An arginine sits near the start of a helix in our target, an MPN domain-containing protein, offering a binder both a positive charge and a long side chain to lean against. Beside it lies a patch of leucines and isoleucines, with a glutamate at its edge.

Here is the target: MNFDKTNYIYEIKDVKQYYRKTRDERIKVKSPDNVADFCKKLIGNSVREKFLLVGLNTKNEITFVYTVFIGTINMSPIHPREVFQVAILNSCASIILAHCHPSDDPTPSSEDREATKRFEECGELLGIPVLDHIIVTESSYFSFRENNLF

And here is our starting minibinder, 74 residues long: MSKEELLREIINEIFSSDDPEEKVKEIYKKYKDELDAEMVKKILRVIELDLGGVDDGGVLSFIRSIYEIVKKKE

Folding the sequences together gives this model.
């Protein structure tokens, strides 16, 4: 809607998500490696921190990605609502969380660990399990599941 | 509708609301015959995790009151 072409106030009744089809076919998740490779293509080179929600169907195939947050110098904590609103609206069977560290050090911070625990508990309560949290850099990745932090 | 589907619907309604306390009042009236203590406890915990335990506007206190009412019926 171009509101500048009208002199009326509009009430927005419904907000629909916008989808862009990518060139990527659905990817079967088999290991942290193949998810990390996908996420590196999307955010591994970013100069800003980005946080992705990766949605999976009942066959553990990646069906969508959503950029939940694009950070600046002062990162705000990401609330469960910012992840699970989208997961619920898109009827995900499960999710994977991913974000990048522009420093090229994929080691999780204490804030990353605390946020991951909140997301994991919310997912369990909602029946939309968080399967992993993957931190990517240009050169490497860290999987919470591989490192027994789940 | 399963209990899990209802829980997700309720959470989405709360997350989408500009006035969560008023939305929770609506939800109680709309779903009171379907709400059980376990579901209200899950709702409470999800909202606690989302707010970081901060009860701005009293929404957590109100959900806790609903929990006590529903638990008493059981």
């Amino acid at each position: 809607m171009n509101f500048d072409k009208t002199n009326y106030i509009y009430e927005i009744k419904d907000v629909k998500q916008y989808y862009r089809k990518t060139r990527d076919e659905r990817i079967k998740v088999k290991s942290p490696d193949n998810v990390a490779d996908f996420c590196k293509k999307l955010i591994g080179n970013s100069v800003r921190e980005k946080f992705l929600l990766v949605g999976l169907n009942t066959k553990n195939e990646i069906t969508f990605v959503y950029t939940v947050f694009i950070g600046t110098i002062n990162m705000s904590p990401i609330h469960p609502r910012e992840v699970f609103q989208v997961a619920i609206l898109n009827s995900c069977a499960s999710i994977i969380l991913a974000h990048c560290h522009p420093s090229d050090d994929p080691t999780p911070s204490s804030e990353d660990r605390e946020a991951t625990k909140r997301f994991e508990e919310c997912g369990e309560l909602l029946g939309i399990p968080v399967l992993d949290h993957i931190i990517v850099t240009e050169s490497s990745y860290f999987s919470f599941r591989e490192n027994n932090l789940f | 509708m399963s209990k899990e589907e209802l829980l997700r619907e309720i959470i989405n309604e709360i997350f989408s609301s500009d006035d969560p306390e008023e939305k929770v009042k609506e939800i109680y009236k709309k779903y009171k015959d379907e709400l059980d203590a376990e579901m209200v406890k899950k709702i409470l915990r999800v909202i606690e995790l989302d707010l970081g335990g901060v009860d701005d506007g009293g929404v957590l206190s109100f959900i806790r009151s609903i929990y006590e009412i529903v638990k008493k019926k059981e």

All the structures we will discuss are models, so every effect on binding is a prediction rather than a measurement.

That arginine is target R81, and it forms a salt bridge with binder D50. The binder meets the site with helices 1 and 3. We make each mutant from the best design so far, which we call the parent sequence.

## Mutant 1: K42Y

We begin in helix 3 with K42Y, which is predicted to be strongly deleterious. In the parent sequence, the lysine rests against target L125. With tyrosine, the binder has no reliable modeled placement, so we have no new contacts to inspect. Perhaps a rigid ring cannot fit where a flexible chain does.

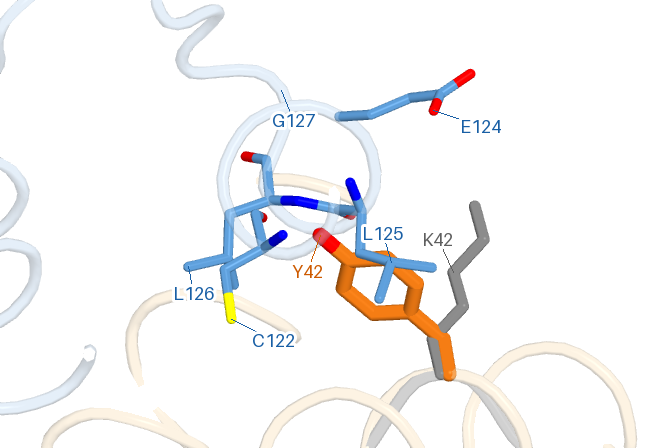
K42Y overlaid on the parent's pose near target L125 and L126, with the old side chain gray, the new one orange and target residues blue. Only one of the repeated predictions is pictured each time, with dashes for its possible hydrogen bonds; the text goes by what most predictions agree on, which may be fewer bonds.

## Mutant 2: R45N

With R45N, one turn along, predicted affinity decreases sharply. Binder R45 lies against target E121 and L125 and forms a salt bridge with the glutamate. Asparagine is short and uncharged, so it probably supplies neither the reach nor the pairing, and no convincing complex emerges.

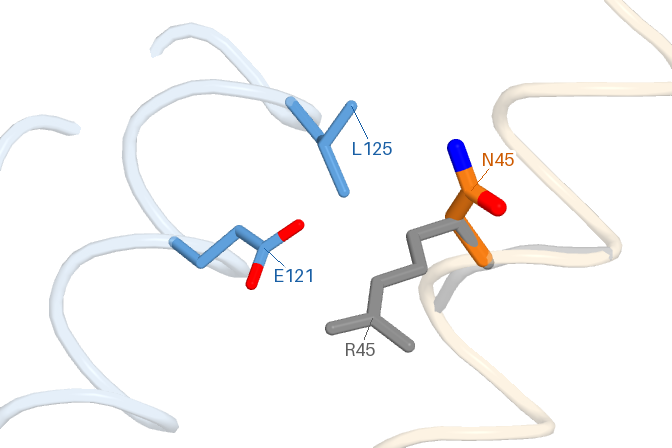
R45N superimposed on the parent's pose, beside target E121 and L125.

## Mutant 3: R45H

Histidine at the same position, R45H, is also predicted to be highly deleterious. The binding arrangement becomes uncertain. Histidine is larger than asparagine, but still shorter than arginine and mostly uncharged at neutral pH, so losing the salt bridge to target E121 could explain both results.

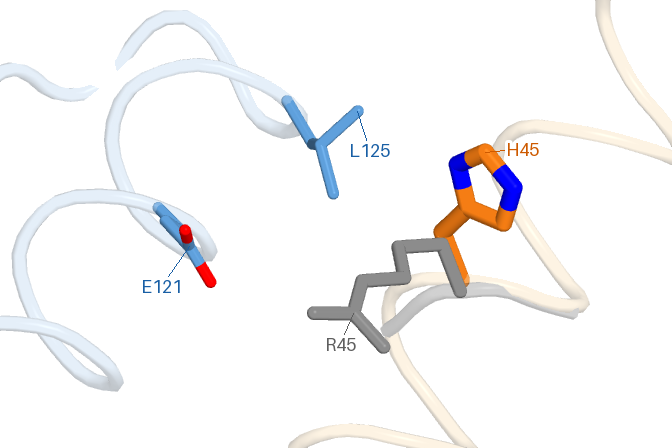
R45H with target E121 and L125.

## Mutant 4: F15Y and R45K

Now we combine F15Y in helix 1 with R45K, and predicted affinity decreases steeply. In the parent sequence, F15 leans on target R81 and Q85; the mutant cannot be placed with confidence. Tyrosine adds a hydroxyl that needs accommodating, while lysine keeps the charge but loses arginine's broad hydrogen-bonding tip. Either mutation, or both, could be responsible.

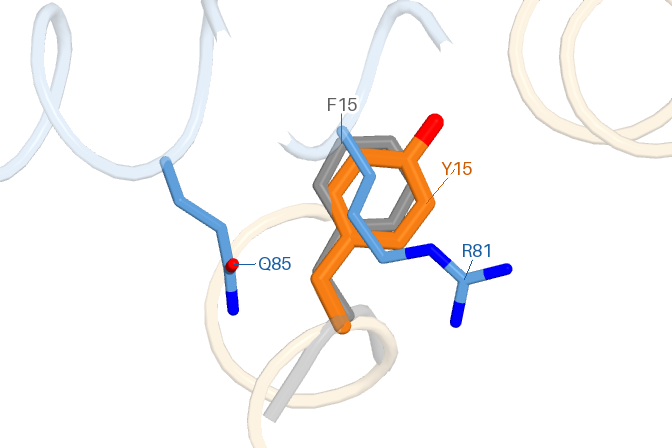
F15Y laid over the parent's pose, next to target R81 and Q85.

## Mutant 5: D50E

D50E lengthens an acidic side chain in helix 3 by one carbon and is predicted to be strongly deleterious. Consider what the aspartate does. Its backbone hydrogen-bonds to target H79, it nestles against P80 and R81, and it engages R81 through both a salt bridge and a hydrogen bond to that residue's backbone. Glutamate yields no dependable complex despite carrying the same charge, which suggests that the exact position of the carboxylate matters.

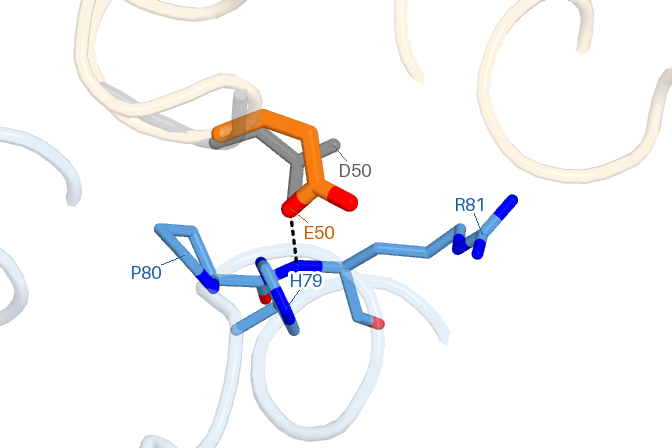
D50E beside target H79, P80 and R81.

## Mutant 6: L49K

Next door, L49K brings a large decrease in predicted affinity. The binder's leucine sits among target R118, E121 and C122. You might expect lysine to pair with that glutamate, but no clear bound arrangement appears. Charged residues have hydrocarbon stems, and these may form a largely nonpolar seat that suits leucine.

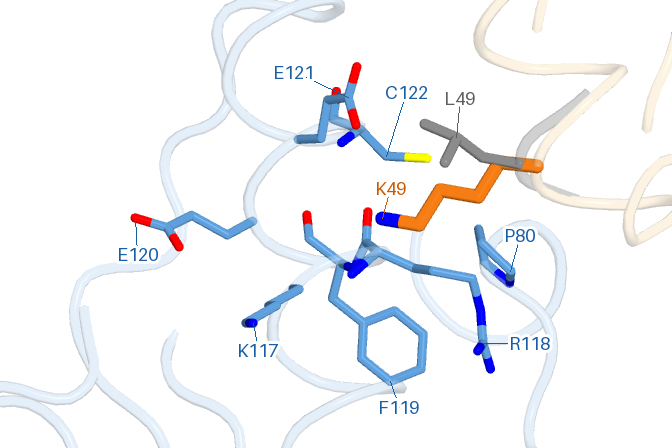
L49K overlaid on the parent's pose, with target residues including R118, E121 and C122.

## Mutant 7: L7Y

Over in helix 1, L7Y is predicted to be very deleterious. The original leucine touches target L126, whereas the tyrosine mutant has no trustworthy position on the target. A longer ring with a polar tip may crowd this spot or disturb the binder's own packing. Our parent sequence is still the starting design.

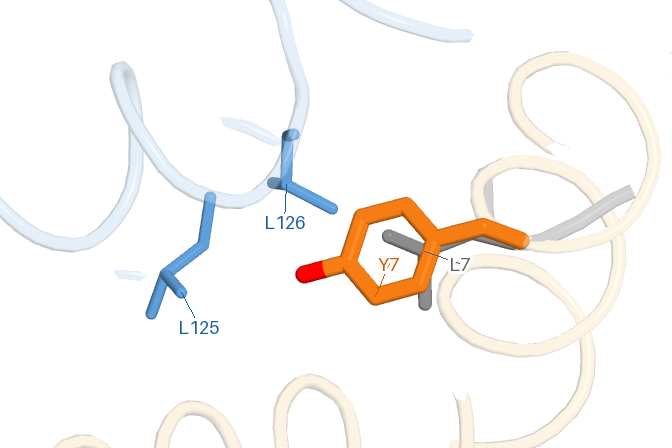
L7Y placed on the parent's pose, near target L125 and L126.

## Mutant 8: E21A

With E21A, in helix 2, predicted affinity increases. Neither the glutamate nor the alanine makes a consistent contact with the target, so the contacts do not explain the gain. Alanine favors helices and might steady the fold, though that is conjecture. We carry E21A forward.

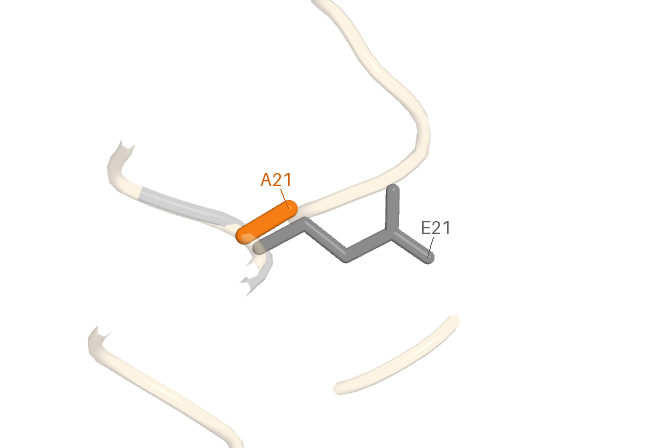
E21A, with no target residue near enough to be drawn.

## Mutant 9: E4H and F15Y

E4H and F15Y, both in helix 1, are together predicted to be strongly deleterious. Binder E4 only grazes target G127, while F15 lies against target R81 and Q85, and the mutant's contacts cannot be assigned. F15Y has now appeared in two poor mutants, which casts suspicion on its hydroxyl, but neither tests it alone.

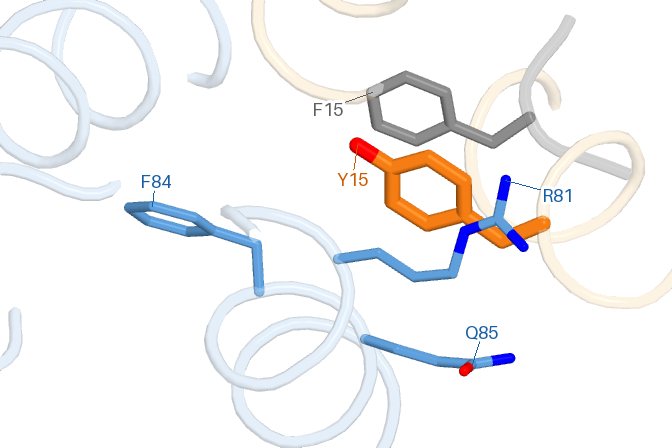
F15Y with target R81, F84 and Q85.

## Mutant 10: S16A

S16A removes a hydroxyl from helix 1 and is predicted to be beneficial. The serine hydrogen-bonds to target Q85; the alanine merely brushes target D14 and Q85. Meanwhile, binder N12 gains contact with Q85 and a hydrogen bond to its backbone. Giving up the serine's bond may let the helix settle more favorably, so it pays to look beyond the mutated residue. S16A joins the parent sequence.

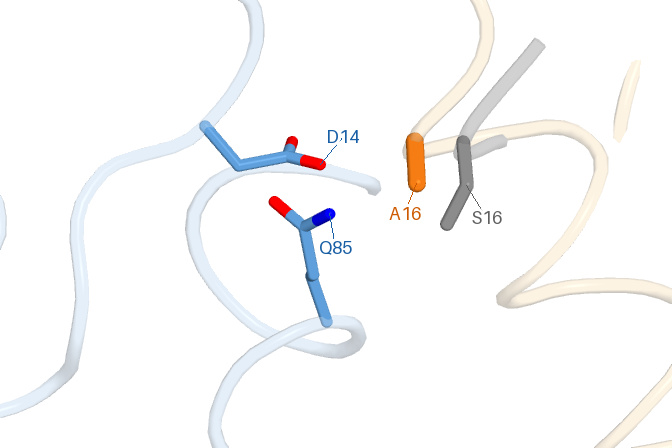
S16A near target D14 and Q85.

## Mutant 11: F15I and D50Y

When we pair F15I with D50Y, predicted affinity decreases greatly. Both original residues contact target R81, and without them the binder finds no well-defined placement. Tyrosine cannot reproduce aspartate's salt bridge, and isoleucine lacks phenylalanine's flat face. Given the D50E result, D50Y could be enough to explain the loss, but we cannot separate the two mutations.

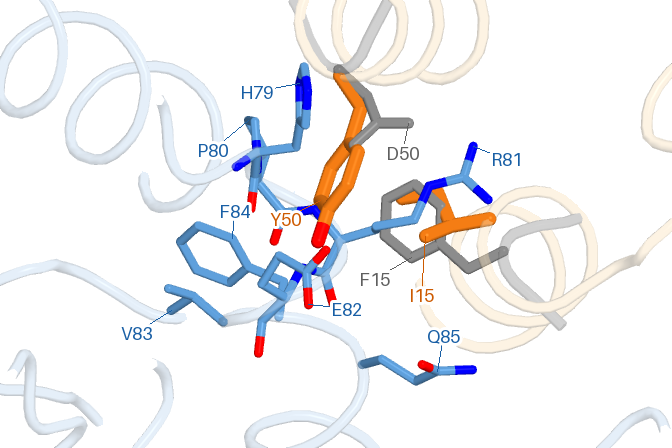
D50Y and F15I overlaid on the parent's pose, with target residues including H79, P80, R81 and Q85.

## Mutant 12: N12F and V46I

N12F in helix 1 comes with V46I in helix 3, and predicted affinity increases. Phenylalanine gives up asparagine's hydrogen bond to the backbone of target Q85, keeps contact with Q85 and I88, and reaches L89. Isoleucine meets target L125 and L126 as valine does, with an extra carbon. Elsewhere, binder I11 gains target I88, while binder L7 and K42 lose touch with target L126 and L125, respectively. Binder D18 also no longer sits near the like charge of target E11.

Fuller coverage of the hydrophobic patch is a plausible explanation, though we cannot credit either mutation alone. Both enter the parent sequence.

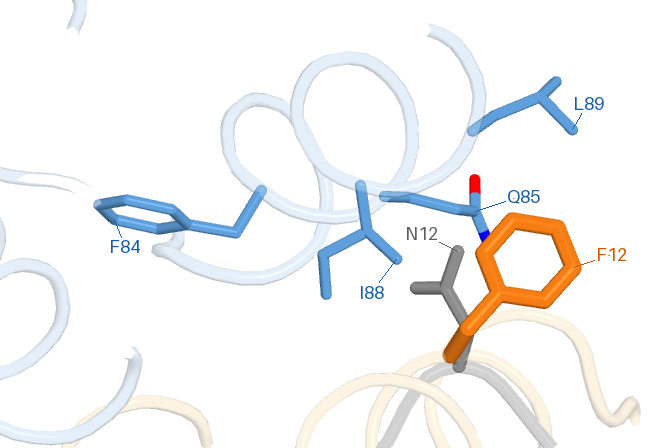
N12F among target F84, Q85, I88 and L89.

## Mutant 13: L49F

Back in helix 3, L49F is predicted to be highly deleterious. Leucine's fit against target R118, E121 and C122 gives way to an unresolved binding mode. Phenylalanine is hydrophobic, yet it fares badly, as lysine does, so this seat probably selects for leucine's size and branched shape.

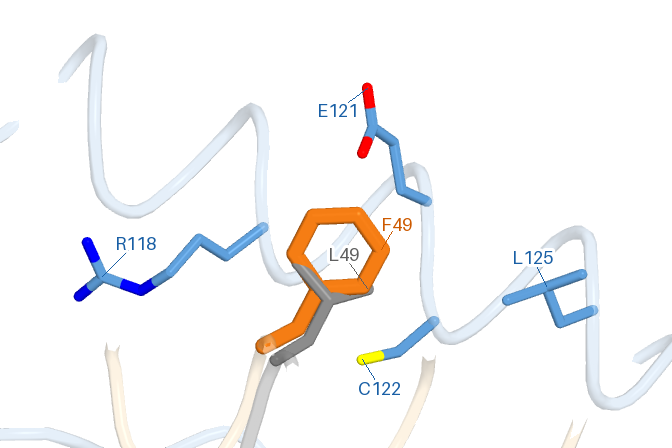
L49F with target R118, E121, C122 and L125.

## Mutant 14: K32R

K32R, in helix 2, is predicted to be neutral. Neither side chain engages the target steadily, and the charge is preserved, so there is little reason to expect a difference. The parent sequence keeps its lysine.

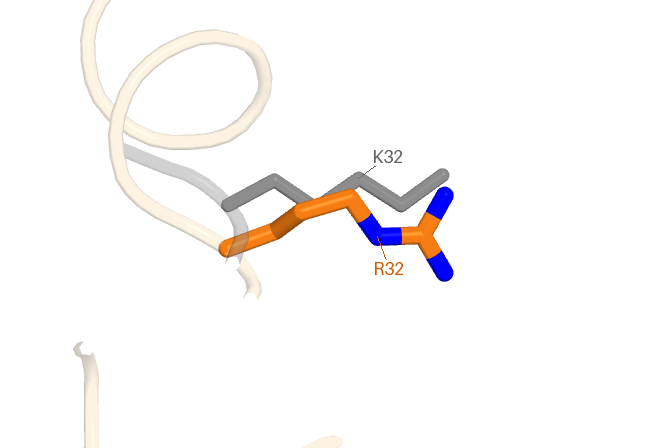
K32R, with no target residue within drawing distance.

## Mutant 15: D36N and I46S

For D36N in a loop, combined with I46S in helix 3, predicted affinity decreases sharply. Binder D36 has no lasting target contact, whereas I46 covers target L125 and L126, and the mutant gives no credible complex. A small, polar serine facing those leucines is the likelier cause, although the loop mutation may contribute.

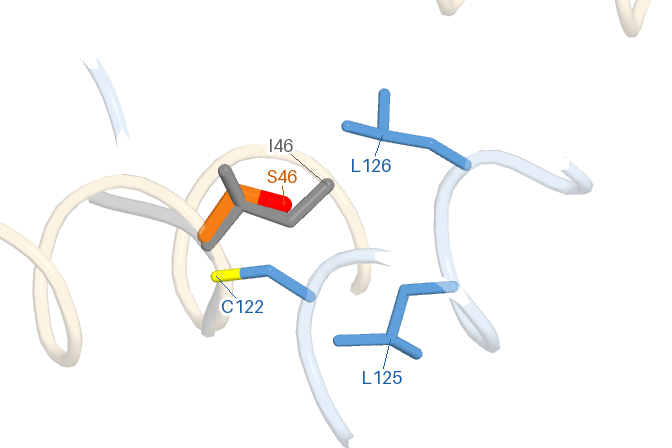
I46S superimposed on the parent's pose, near target C122, L125 and L126.

## Mutant 16: E4K

E4K reverses a charge early in helix 1 and leaves predicted affinity essentially unchanged. Glutamate skims target G127, and lysine makes similarly faint contact with target L126 and G127. Charge seems to matter little at this fringe, and we do not keep the mutation.

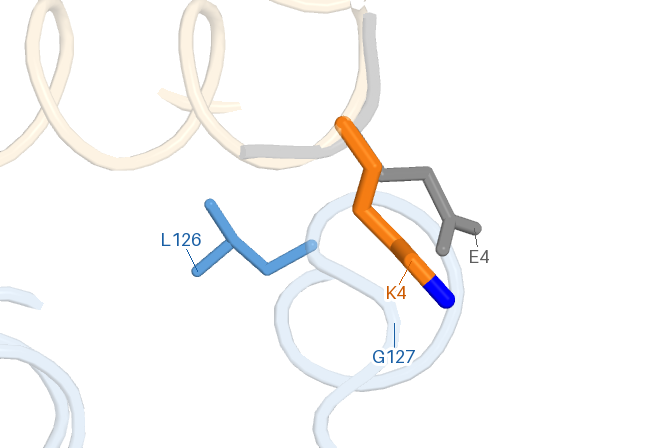
E4K beside target L126 and G127.

## What this target wants

The best design carries N12F, S16A, E21A and V46I. Its interface is modeled with confidence, and it is predicted to be a far better binder than the starting design.

Here is its sequence: MSKEELLREIIFEIFASDDPAEKVKEIYKKYKDELDAEMVKKILRIIELDLGGVDDGGVLSFIRSIYEIVKKKE

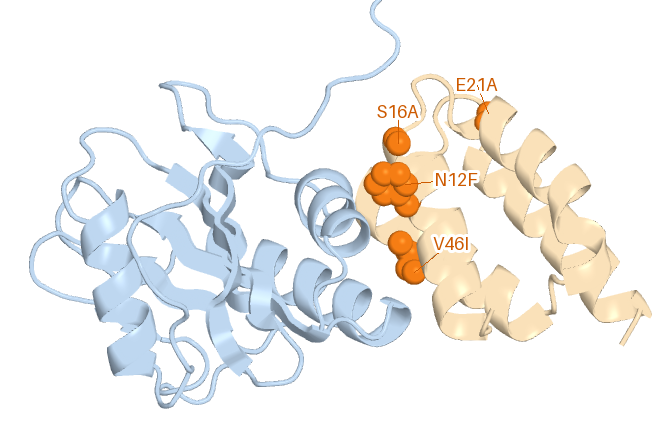
The whole final complex, with the target pale blue, the binder pale orange and the side chains changed by N12F, S16A, E21A and V46I as orange spheres.

On helix 3, the predictions favor a precise fit: aspartate at 50 for target R81 and its neighbors, leucine at 49 against target R118, E121 and C122, and arginine at 45 to pair with target E121. Position 46 appears to suit a branched hydrophobic residue over target L125 and L126.

On helix 1, they favor a largely nonpolar face, with binder I11 and F12 together covering target I88, L89 and L126, and binder F15 against target R81 and Q85. Binder R8 contacts target I88 and I128 and hydrogen-bonds to the backbone of L126. Remember that positions 8 and 11 are untested, and that our evidence for 12, 15 and 46 comes from paired mutations. Alanine is favored at 16 and, away from the interface, at 21.

The predictions argue against tyrosine at binder positions 7 and 42, shorter uncharged residues at 45, and probably a small polar residue at 46. They also warn against trusting similar chemistry where the fit looks close: glutamate at 50 keeps the charge, and phenylalanine at 49 stays hydrophobic, yet each is predicted to weaken binding greatly.